Designing a minibinder against an Alkalihalobacillus glycosyltransferase

The starting design is a 70-residue minibinder set against a glycosyltransferase from Alkalihalobacillus. Nothing here has been measured at the bench: the structures and all effects on binding are computed.

Target sequence: MVTGILIFNTYSEDFFSADRYVAKLNQKLKFIKAYSEEVIIVSNVPELLLPHTPRNIRIITEYYKGKGVIGRLHAGLSLSSYPTNIVIHFDTLPDDINLPHVLNRFYLTKSDLILFDPSYLNGIYRKSIVPLLAHALEQESSTHNAFEKLN

Starting design: MKKYKKVNELEYADPDREIAESKAKEAAKYFAEQGFKVYIYDAEKNGLYDADSKGDLNRFSVRFYEEEEE

Folding the sequences together gives this model.
């Protein structure tokens, strides 16, 4: 059982007037939903995303404000219903990652984390890392330092 | 006899509980005025999340419902 987490950066109001971004959202959601029993979107403006979001999706805000992608990752993992989480940032390419193979490796290796893209932190995450993330976020550690503690 | 099913959820969290609640109330009012069937829940007080698996006390959920018909 897997949760898919789609992370957004801050965006302008122009986001909603451009069909390209709505199409990109639908493409990203279709990709992650294919491998997930639950989908969570992390955004600081959930109300702006709701009109463009399919049914049965949770849209949540981050708890730790101003902490970049780590704060958003923490929020998604904290509210996930499942131990295994696929995390994809909206701004990233590509959608060509072989998720079934990476998920299989994640289960076989008993890993807490496998990264596809360290710049955006795309990867597969075990929910059990939330206390470590919360600790790092409360100490004003950089996002880089939080990841050093994970490996 | 008609039943209602939750179809979407917005969740507002903040270290300042009043900010989280205010944002959830503002969103709920906005969508209710547009005709959505929407309710706001305090996750802590209403048990909307499993307290054993959730530690965030400053979270408010805005839940959207529609009539279940098939």
């Amino acid at each position: 059982m897997v949760t898919g987490i789609l992370i957004f950066n801050t965006y302008s109001e122009d986001f909603f007037s451009a069909d390209r971004y709505v199409a990109k959202l639908n493409q990203k959601l279709k990709f992650i939903k294919a491998y997930s029993e639950e989908v969570i979107i992390v955004s600081n403006v959930p109300e702006l995303l709701l009109p463009h979001t399919p049914r049965n999706i949770r849209i949540i805000t981050e708890y730790y404000k101003g902490k970049g992608v780590i704060g958003r990752l923490h929020a998604g993992l904290s509210l996930s219903s499942y131990p295994t989480n696929i995390v994809i940032h909206f701004d990233t390419l590509p959608d060509d990652i072989n998720l079934p193979h990476v998920l299989n490796r994640f289960y076989l290796t008993k890993s807490d984390l496998i990264l596809f893209d360290p710049s955006y932190l795309n990867g597969i995450y075990r929910k059990s890392i939330v206390p470590l993330l919360a600790h790092a976020l409360e100490q004003e550690s950089s996002t880089h330092n939080a990841f050093e503690k994970l490996n | 006899m008609k039943k209602y099913k939750k179809v979407n959820e917005l969740e507002y969290a903040d270290p300042d509980r009043e900010i989280a609640e205010s944002k959830a109330k503002e969103a709920a009012k906005y969508f209710a005025e547009q005709g959505f069937k929407v309710y706001i829940y305090d996750a802590e007080k209403n048990g909307l999340y499993d307290a054993d698996s959730k530690g965030d006390l400053n979270r408010f959920s805005v839940r959207f419902y529609e009539e279940e018909e098939e």

The binder's first strand, from Val7 to Ala13, runs alongside the target's Asn56 to Thr61, joined to it by backbone hydrogen bonds. On one side, the binder's Leu10, Tyr12, Phe31 and Phe64 meet a target helix bearing Pro46, Glu47 and Leu50. The binder's Glu11 and Glu66 form salt bridges with the target's Arg58 and Arg55, respectively. Each mutant is compared with the reference, the best design up to that point.

1. For the A13R mutant, the predicted strength of binding grows greatly. Like alanine, arginine at this end of the first strand makes backbone hydrogen bonds to the target's Thr61 and Lys65 and touches Tyr63. It also reaches the target's Leu79 and hydrogen-bonds to Ser78. The gain probably comes from a side chain long enough to cover a nonpolar surface and deliver a polar tip beyond it. This mutant becomes the reference.

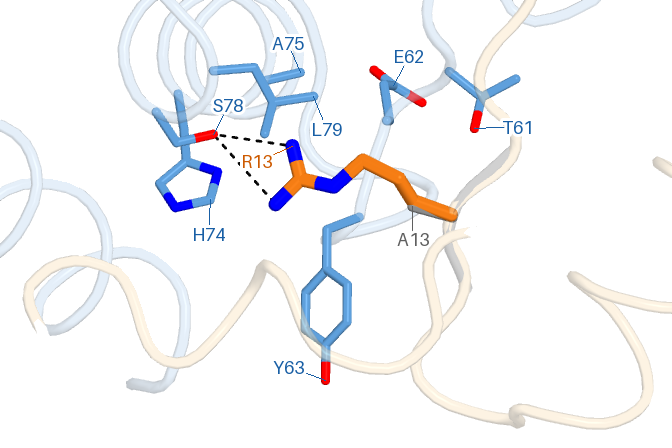
A13R near the target's Tyr63, Ser78 and Leu79, with the old side chain gray, the new one orange and target residues blue. Only one of the repeated predictions is pictured each time, with dashes for its possible hydrogen bonds; some don't hold up in repeat predictions, and the text doesn't count them.

2. The binder is changed by N8S, and a large impairment of binding is predicted. Asn8, in the first strand, rests against the target's Leu50 and hydrogen-bonds to the backbone of Pro54 and Ile57. Serine keeps only the bond to Ile57, and the binder's Glu9 loses its backbone pairing with that residue. Serine seems too short to span this site.

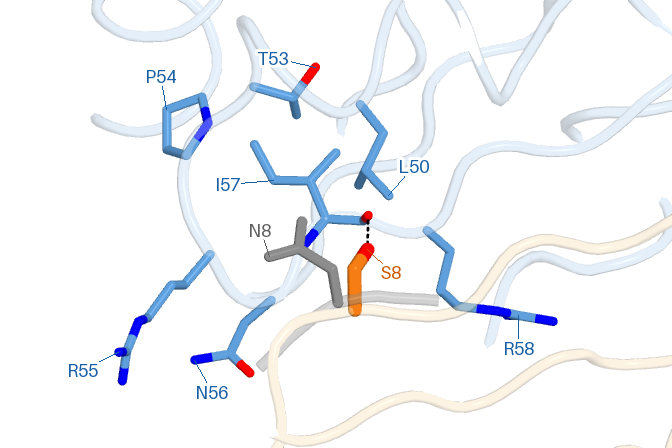
N8S beside the target's Leu50, Pro54 and Ile57.

3. The likely effect of E11D with F31L is that binding gets weaker. Asp11 preserves the strand pairing and the salt bridge to the target's Arg58. In the binder's first helix, however, Phe31 lay against the target's Glu47 and Leu50, whereas leucine only grazes Leu50. Lost packing is a plausible cause, although neither edit is tried alone.

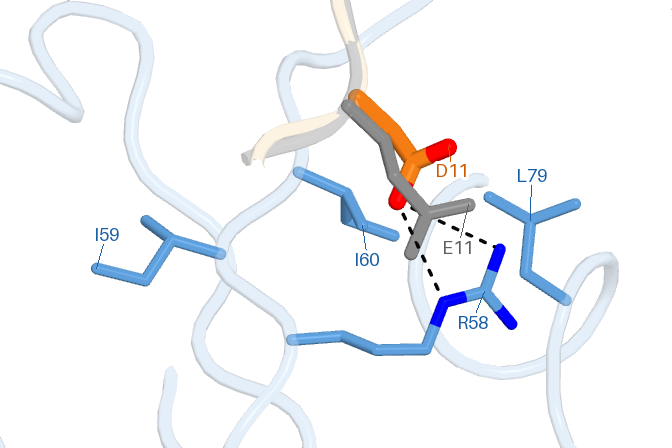
E11D with the target's Arg58, Ile59, Ile60 and Leu79.

4. Against the target, K6R makes for an essentially unchanged binder in the prediction. Either side chain at this first-strand position just brushes the target's Asn56, so exchanging one positive charge for another probably matters little. The edit is not kept.

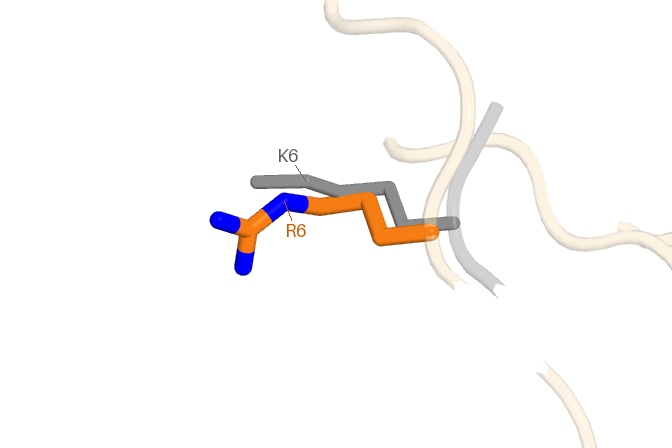
K6R, with no target residue near enough to be drawn.

5. R59Q with E66Q is predicted to render the binder far less potent at binding the target. Both sit in the binder's third strand. Arg59 touches the target's Leu79, despite the like charge of the target's Arg58 nearby, and Glu66 forms a salt bridge with the target's Arg55. Neutral glutamine cannot supply that ion pair, but the mutant has no reliable placement from which to tell the two edits apart.

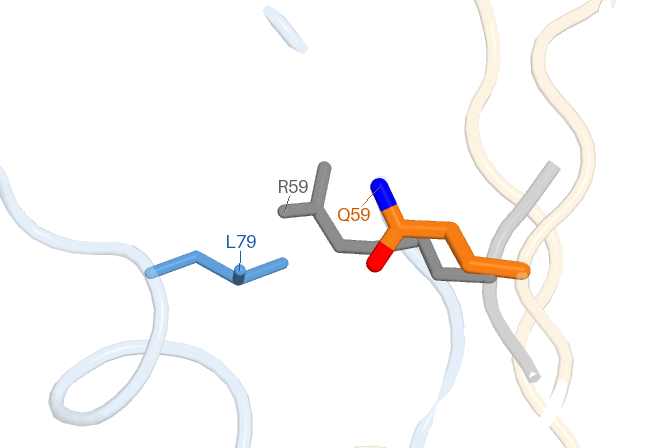
R59Q near the target's Leu79.

6. For the V7F mutant, the computed strength of binding shrinks sharply. Phenylalanine, like valine, lies against the target's Arg55 and pairs through its backbone with Asn56. The contacts do not explain the drop. Valine's branched side chain favors strand geometry, which may matter here.

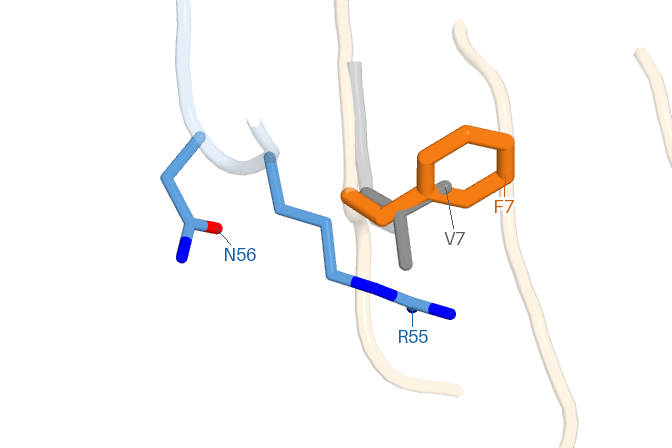
V7F beside the target's Arg55 and Asn56.

7. The binder is changed by N8R and L10Y; what follows in the prediction is severely impaired binding. No dependable complex emerges. In the reference, Asn8 bonds to the target's backbone, and Leu10 nestles among the target's Pro46, Leu50 and Ile59. Both replacements are larger and could crowd the paired strands, and tyrosine brings a hydroxyl to a nonpolar patch. Either edit might be responsible.

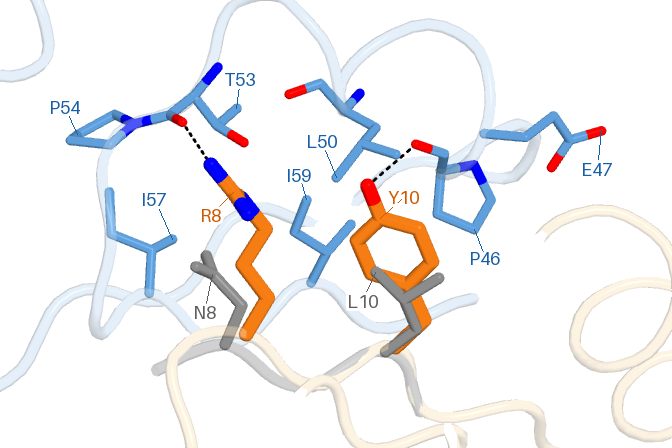
L10Y and N8R among the target's Pro46, Leu50, Pro54, Ile57 and Ile59.

8. The likely effect of K5Y with L57H is that binding gets neither stronger nor weaker. The binder's Lys5 scarcely reaches the target's Asn56, and tyrosine finds no lasting partner. Position 57, in the binder's second helix, stays clear of the target with either residue. The reference stands.

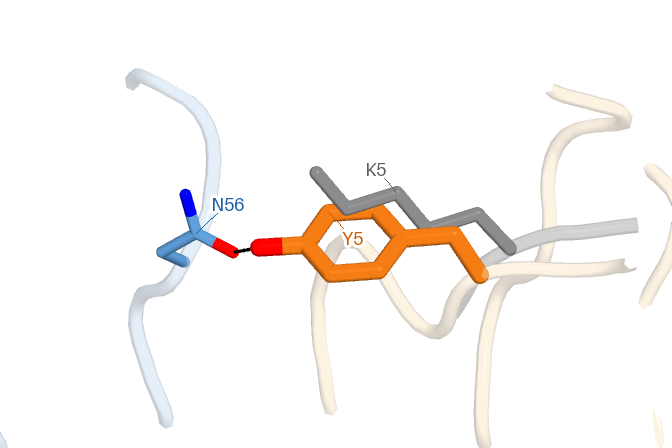
K5Y near the target's Asn56.

9. Against the target, R13P with A51E makes for a much worse predicted binder. Proline merely touches the target's Thr61, giving up the backbone hydrogen bonds and the reach to Tyr63, Ser78 and Leu79. It has no backbone NH to donate and suits strand pairing poorly. Binder loop position 51 makes no steady target contact before or after, so proline is the likelier cause.

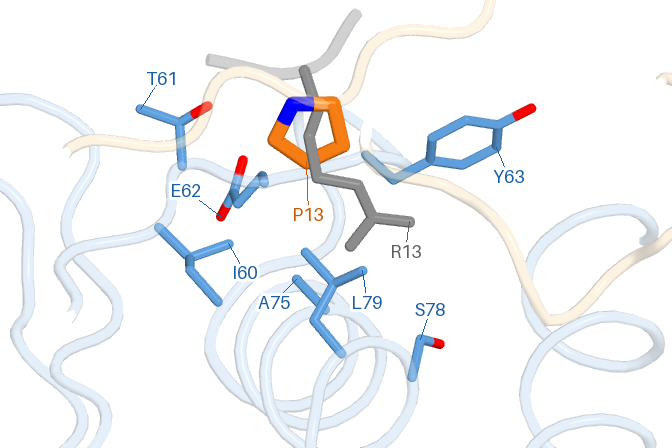
R13P with the target's Thr61, Tyr63, Ser78 and Leu79.

10. D52I with G55D leaves the binder neither more nor less potent in its predicted binding. Binder loop position 52 stays off the target. In the second helix, Gly55 skims the target's Tyr63, while aspartate leans on Leu79 instead. An added contact need not be a useful one, and these edits are dropped.

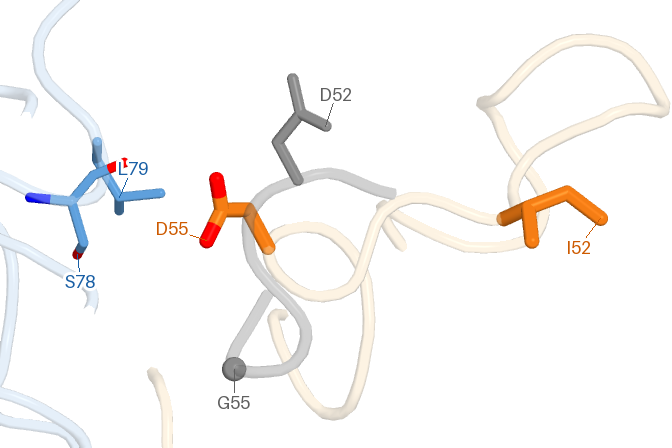
G55D and D52I near the target's Ser78 and Leu79, with the old binder laid onto the new pose.

11. For the R13E mutant, the expected strength of binding falls steeply. The mutant cannot be placed with confidence. Glutamate is shorter than arginine and opposite in charge, so it may fail to reproduce the contacts with the target's Ser78 and Leu79. Since even alanine supported a defined complex, the negative charge may itself be unwelcome here.

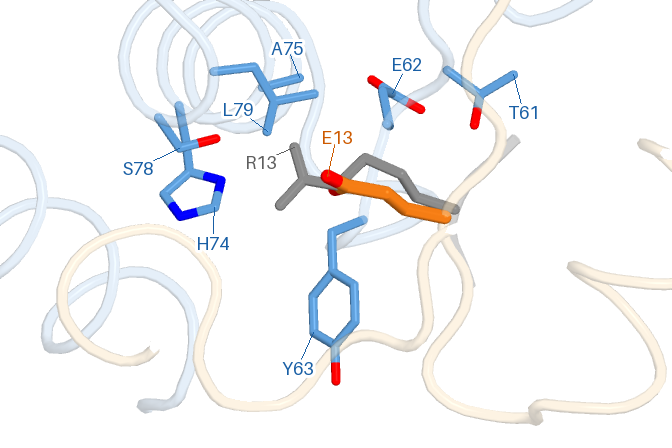
R13E laid onto the earlier design's pose, near the target's Glu62, Tyr63, Ser78 and Leu79.

12. The binder is changed by E9M and Y12D, and modelled binding suffers greatly. The position of the mutant on the target is uncertain. In the reference, Glu9 pairs through its backbone with the target's Ile57 and Ile59, while Tyr12 covers Pro46 and Thr61 and hydrogen-bonds to Glu47. Aspartate would remove the ring and put a negative charge near that glutamate. This is a plausible penalty, but methionine may contribute too.

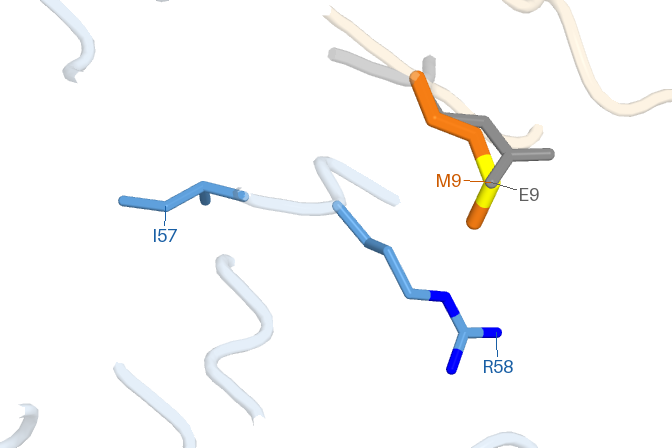
E9M laid onto the earlier design's pose, beside the target's Ile57 and Arg58.

13. The likely effect of Y12W is that binding gets much weaker. Again no trustworthy complex is found, and here a single edit is responsible. Tryptophan is aromatic but bulkier, and lacks tyrosine's hydroxyl. The site by the target's Pro46, Glu47 and Thr61 appears to need tyrosine's shape, its hydrogen bond, or both.

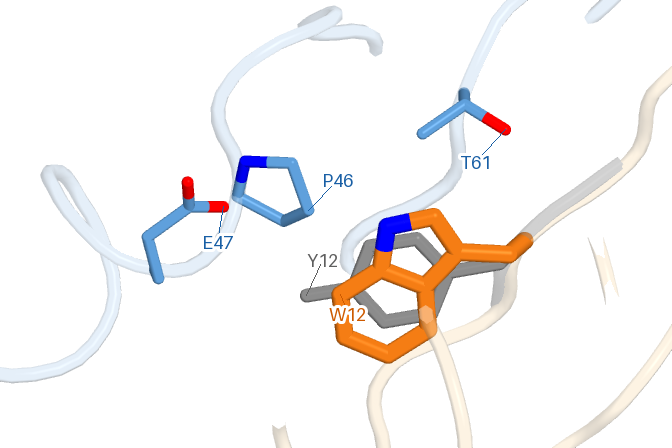
Y12W with the target's Pro46, Glu47 and Thr61.

14. Against the target, L10Q with D14N makes for a far worse binder by prediction. The mutant settles into no convincing arrangement. Glutamine would place a polar amide where Leu10 meets the target's nonpolar Pro46, Leu50 and Ile59. Asparagine removes the charge of the binder's loop residue Asp14, which lies against the target's Lys65. Both could be costly.

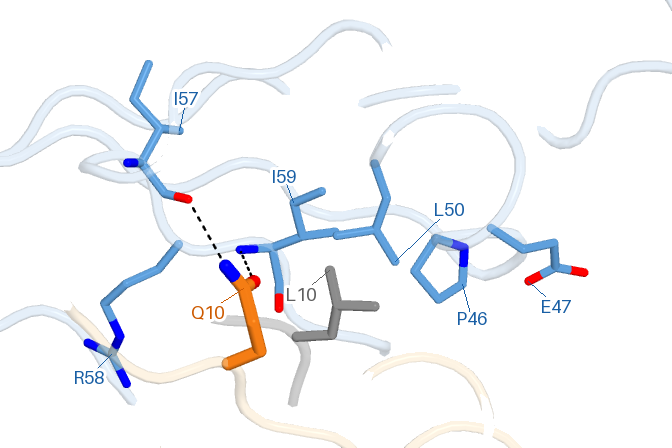
L10Q facing the target's Pro46, Leu50 and Ile59.

15. E11K with R13S is expected to render the binder much less potent at binding the target. How it would dock is unresolved. Lysine puts a positive charge where Glu11 paired with the target's Arg58, inviting repulsion, and serine is probably too short to reach the target's Ser78 and Leu79. Their separate effects are unknown.

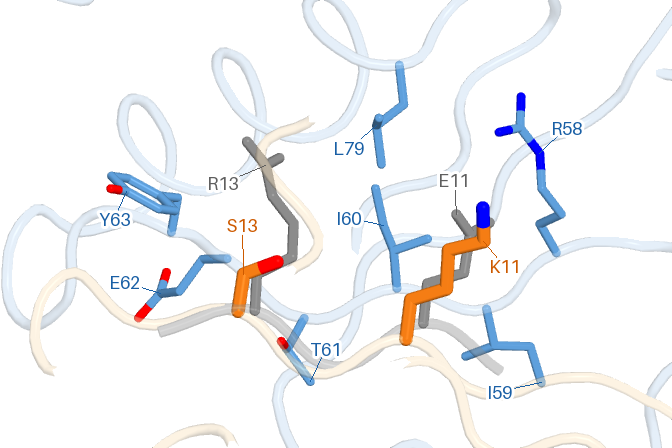
R13S and E11K near the target's Arg58, Thr61, Tyr63 and Leu79.

16. For the mutant with E11S and D52T, the predicted strength of binding persists. Ser11 retains the backbone bonds to the target's Ile59 and Thr61 and the contact with Ile60, while binder position 52 remains off the interface. The salt bridge from position 11 to the target's Arg58 disappears, but the binder's Glu9 forms one instead, which may compensate. An acid at position 11 thus looks dispensable. The reference is unchanged.

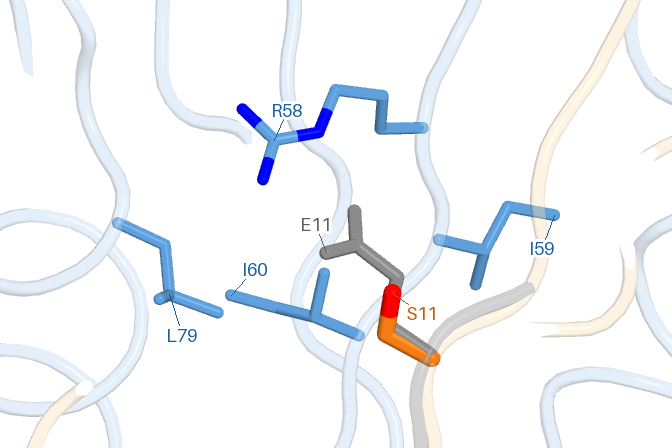
E11S with the target's Arg58, Ile59, Ile60 and Leu79.

17. The binder is changed by F31Y, and the computed result is a large impairment of binding. Tyrosine still touches the target's Leu50, but exchanges packing against Glu47 for a hydrogen bond to its backbone. The binder's Glu9 also loses its pairing with the target's Ile57. Accommodating the hydroxyl may disturb the fit by more than the new bond repays.

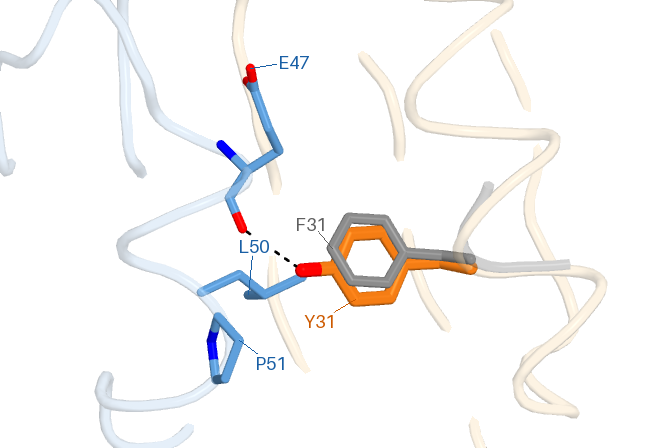
F31Y beside the target's Glu47, Leu50 and Pro51.

18. The likely effect of L10I with P15T is that binding gets stronger. Isoleucine keeps leucine's contacts with the target's Pro46, Leu50 and Ile59, and its branching suits a strand. In the following loop, threonine touches the target's Tyr64 as well as Tyr63, which proline already reached. The binder's Glu9 gains a salt bridge to the target's Arg58, though it loses its backbone bond to Ile57. Neither edit can be credited alone, and both are carried forward.

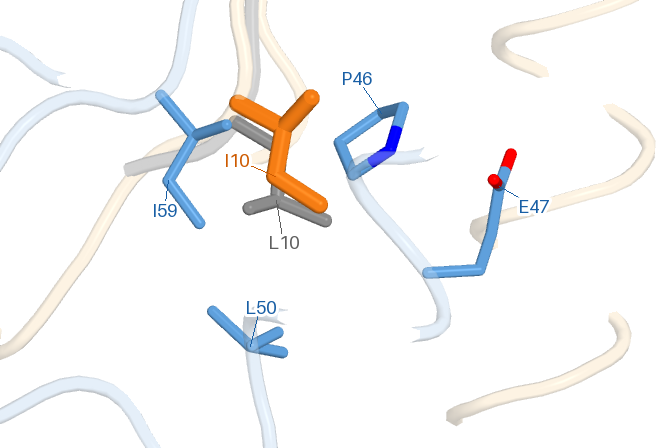
L10I among the target's Pro46, Glu47, Leu50 and Ile59.

The best design overall combines A13R, L10I and P15T. Its interface is modelled with confidence, and it is predicted to bind far better than the starting design.

Final design: MKKYKKVNEIEYRDTDREIAESKAKEAAKYFAEQGFKVYIYDAEKNGLYDADSKGDLNRFSVRFYEEEEE

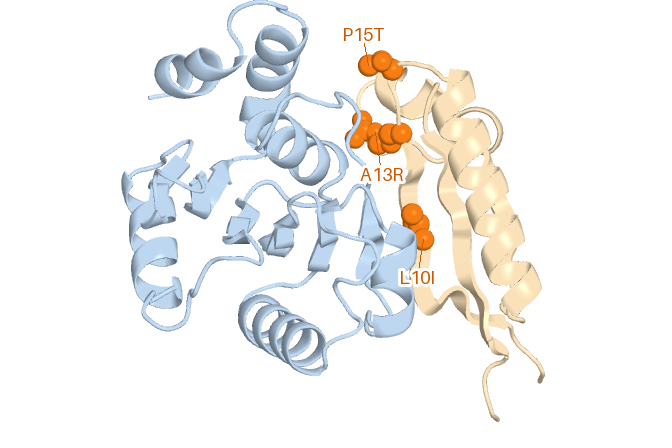
The whole final complex, with the target pale blue, the binder pale orange and side chains that differ from the start as orange spheres.

For this target, the predictions favor a binder strand paired with the target's Asn56 to Thr61, with closely fitted side chains along it. At binder position 13 they favor arginine, which reaches the target's Ser78 and Leu79. Around the target's Pro46, Glu47 and Leu50, they favor the binder's Tyr12 and Phe31, together with leucine or isoleucine at position 10. Val7 and Asn8 are preferred at the near end of the strand, and Thr15 is favored at least in combination with Ile10. Acidic binder residues complement the target's Arg55, Arg58 and Lys65, although Glu11 seems replaceable with Glu9 nearby. Binder positions 5, 6, 52, 55 and 57 tolerate the edits tried.

The predictions argue against V7F, N8S, Y12W, R13E and F31Y, each damaging on its own. With less certainty, because these come from paired edits, they also discourage polar residues at binder position 10, lysine at 11, aspartate at 12, proline at 13, leucine at 31, and neutralizing Arg59 and Glu66 together.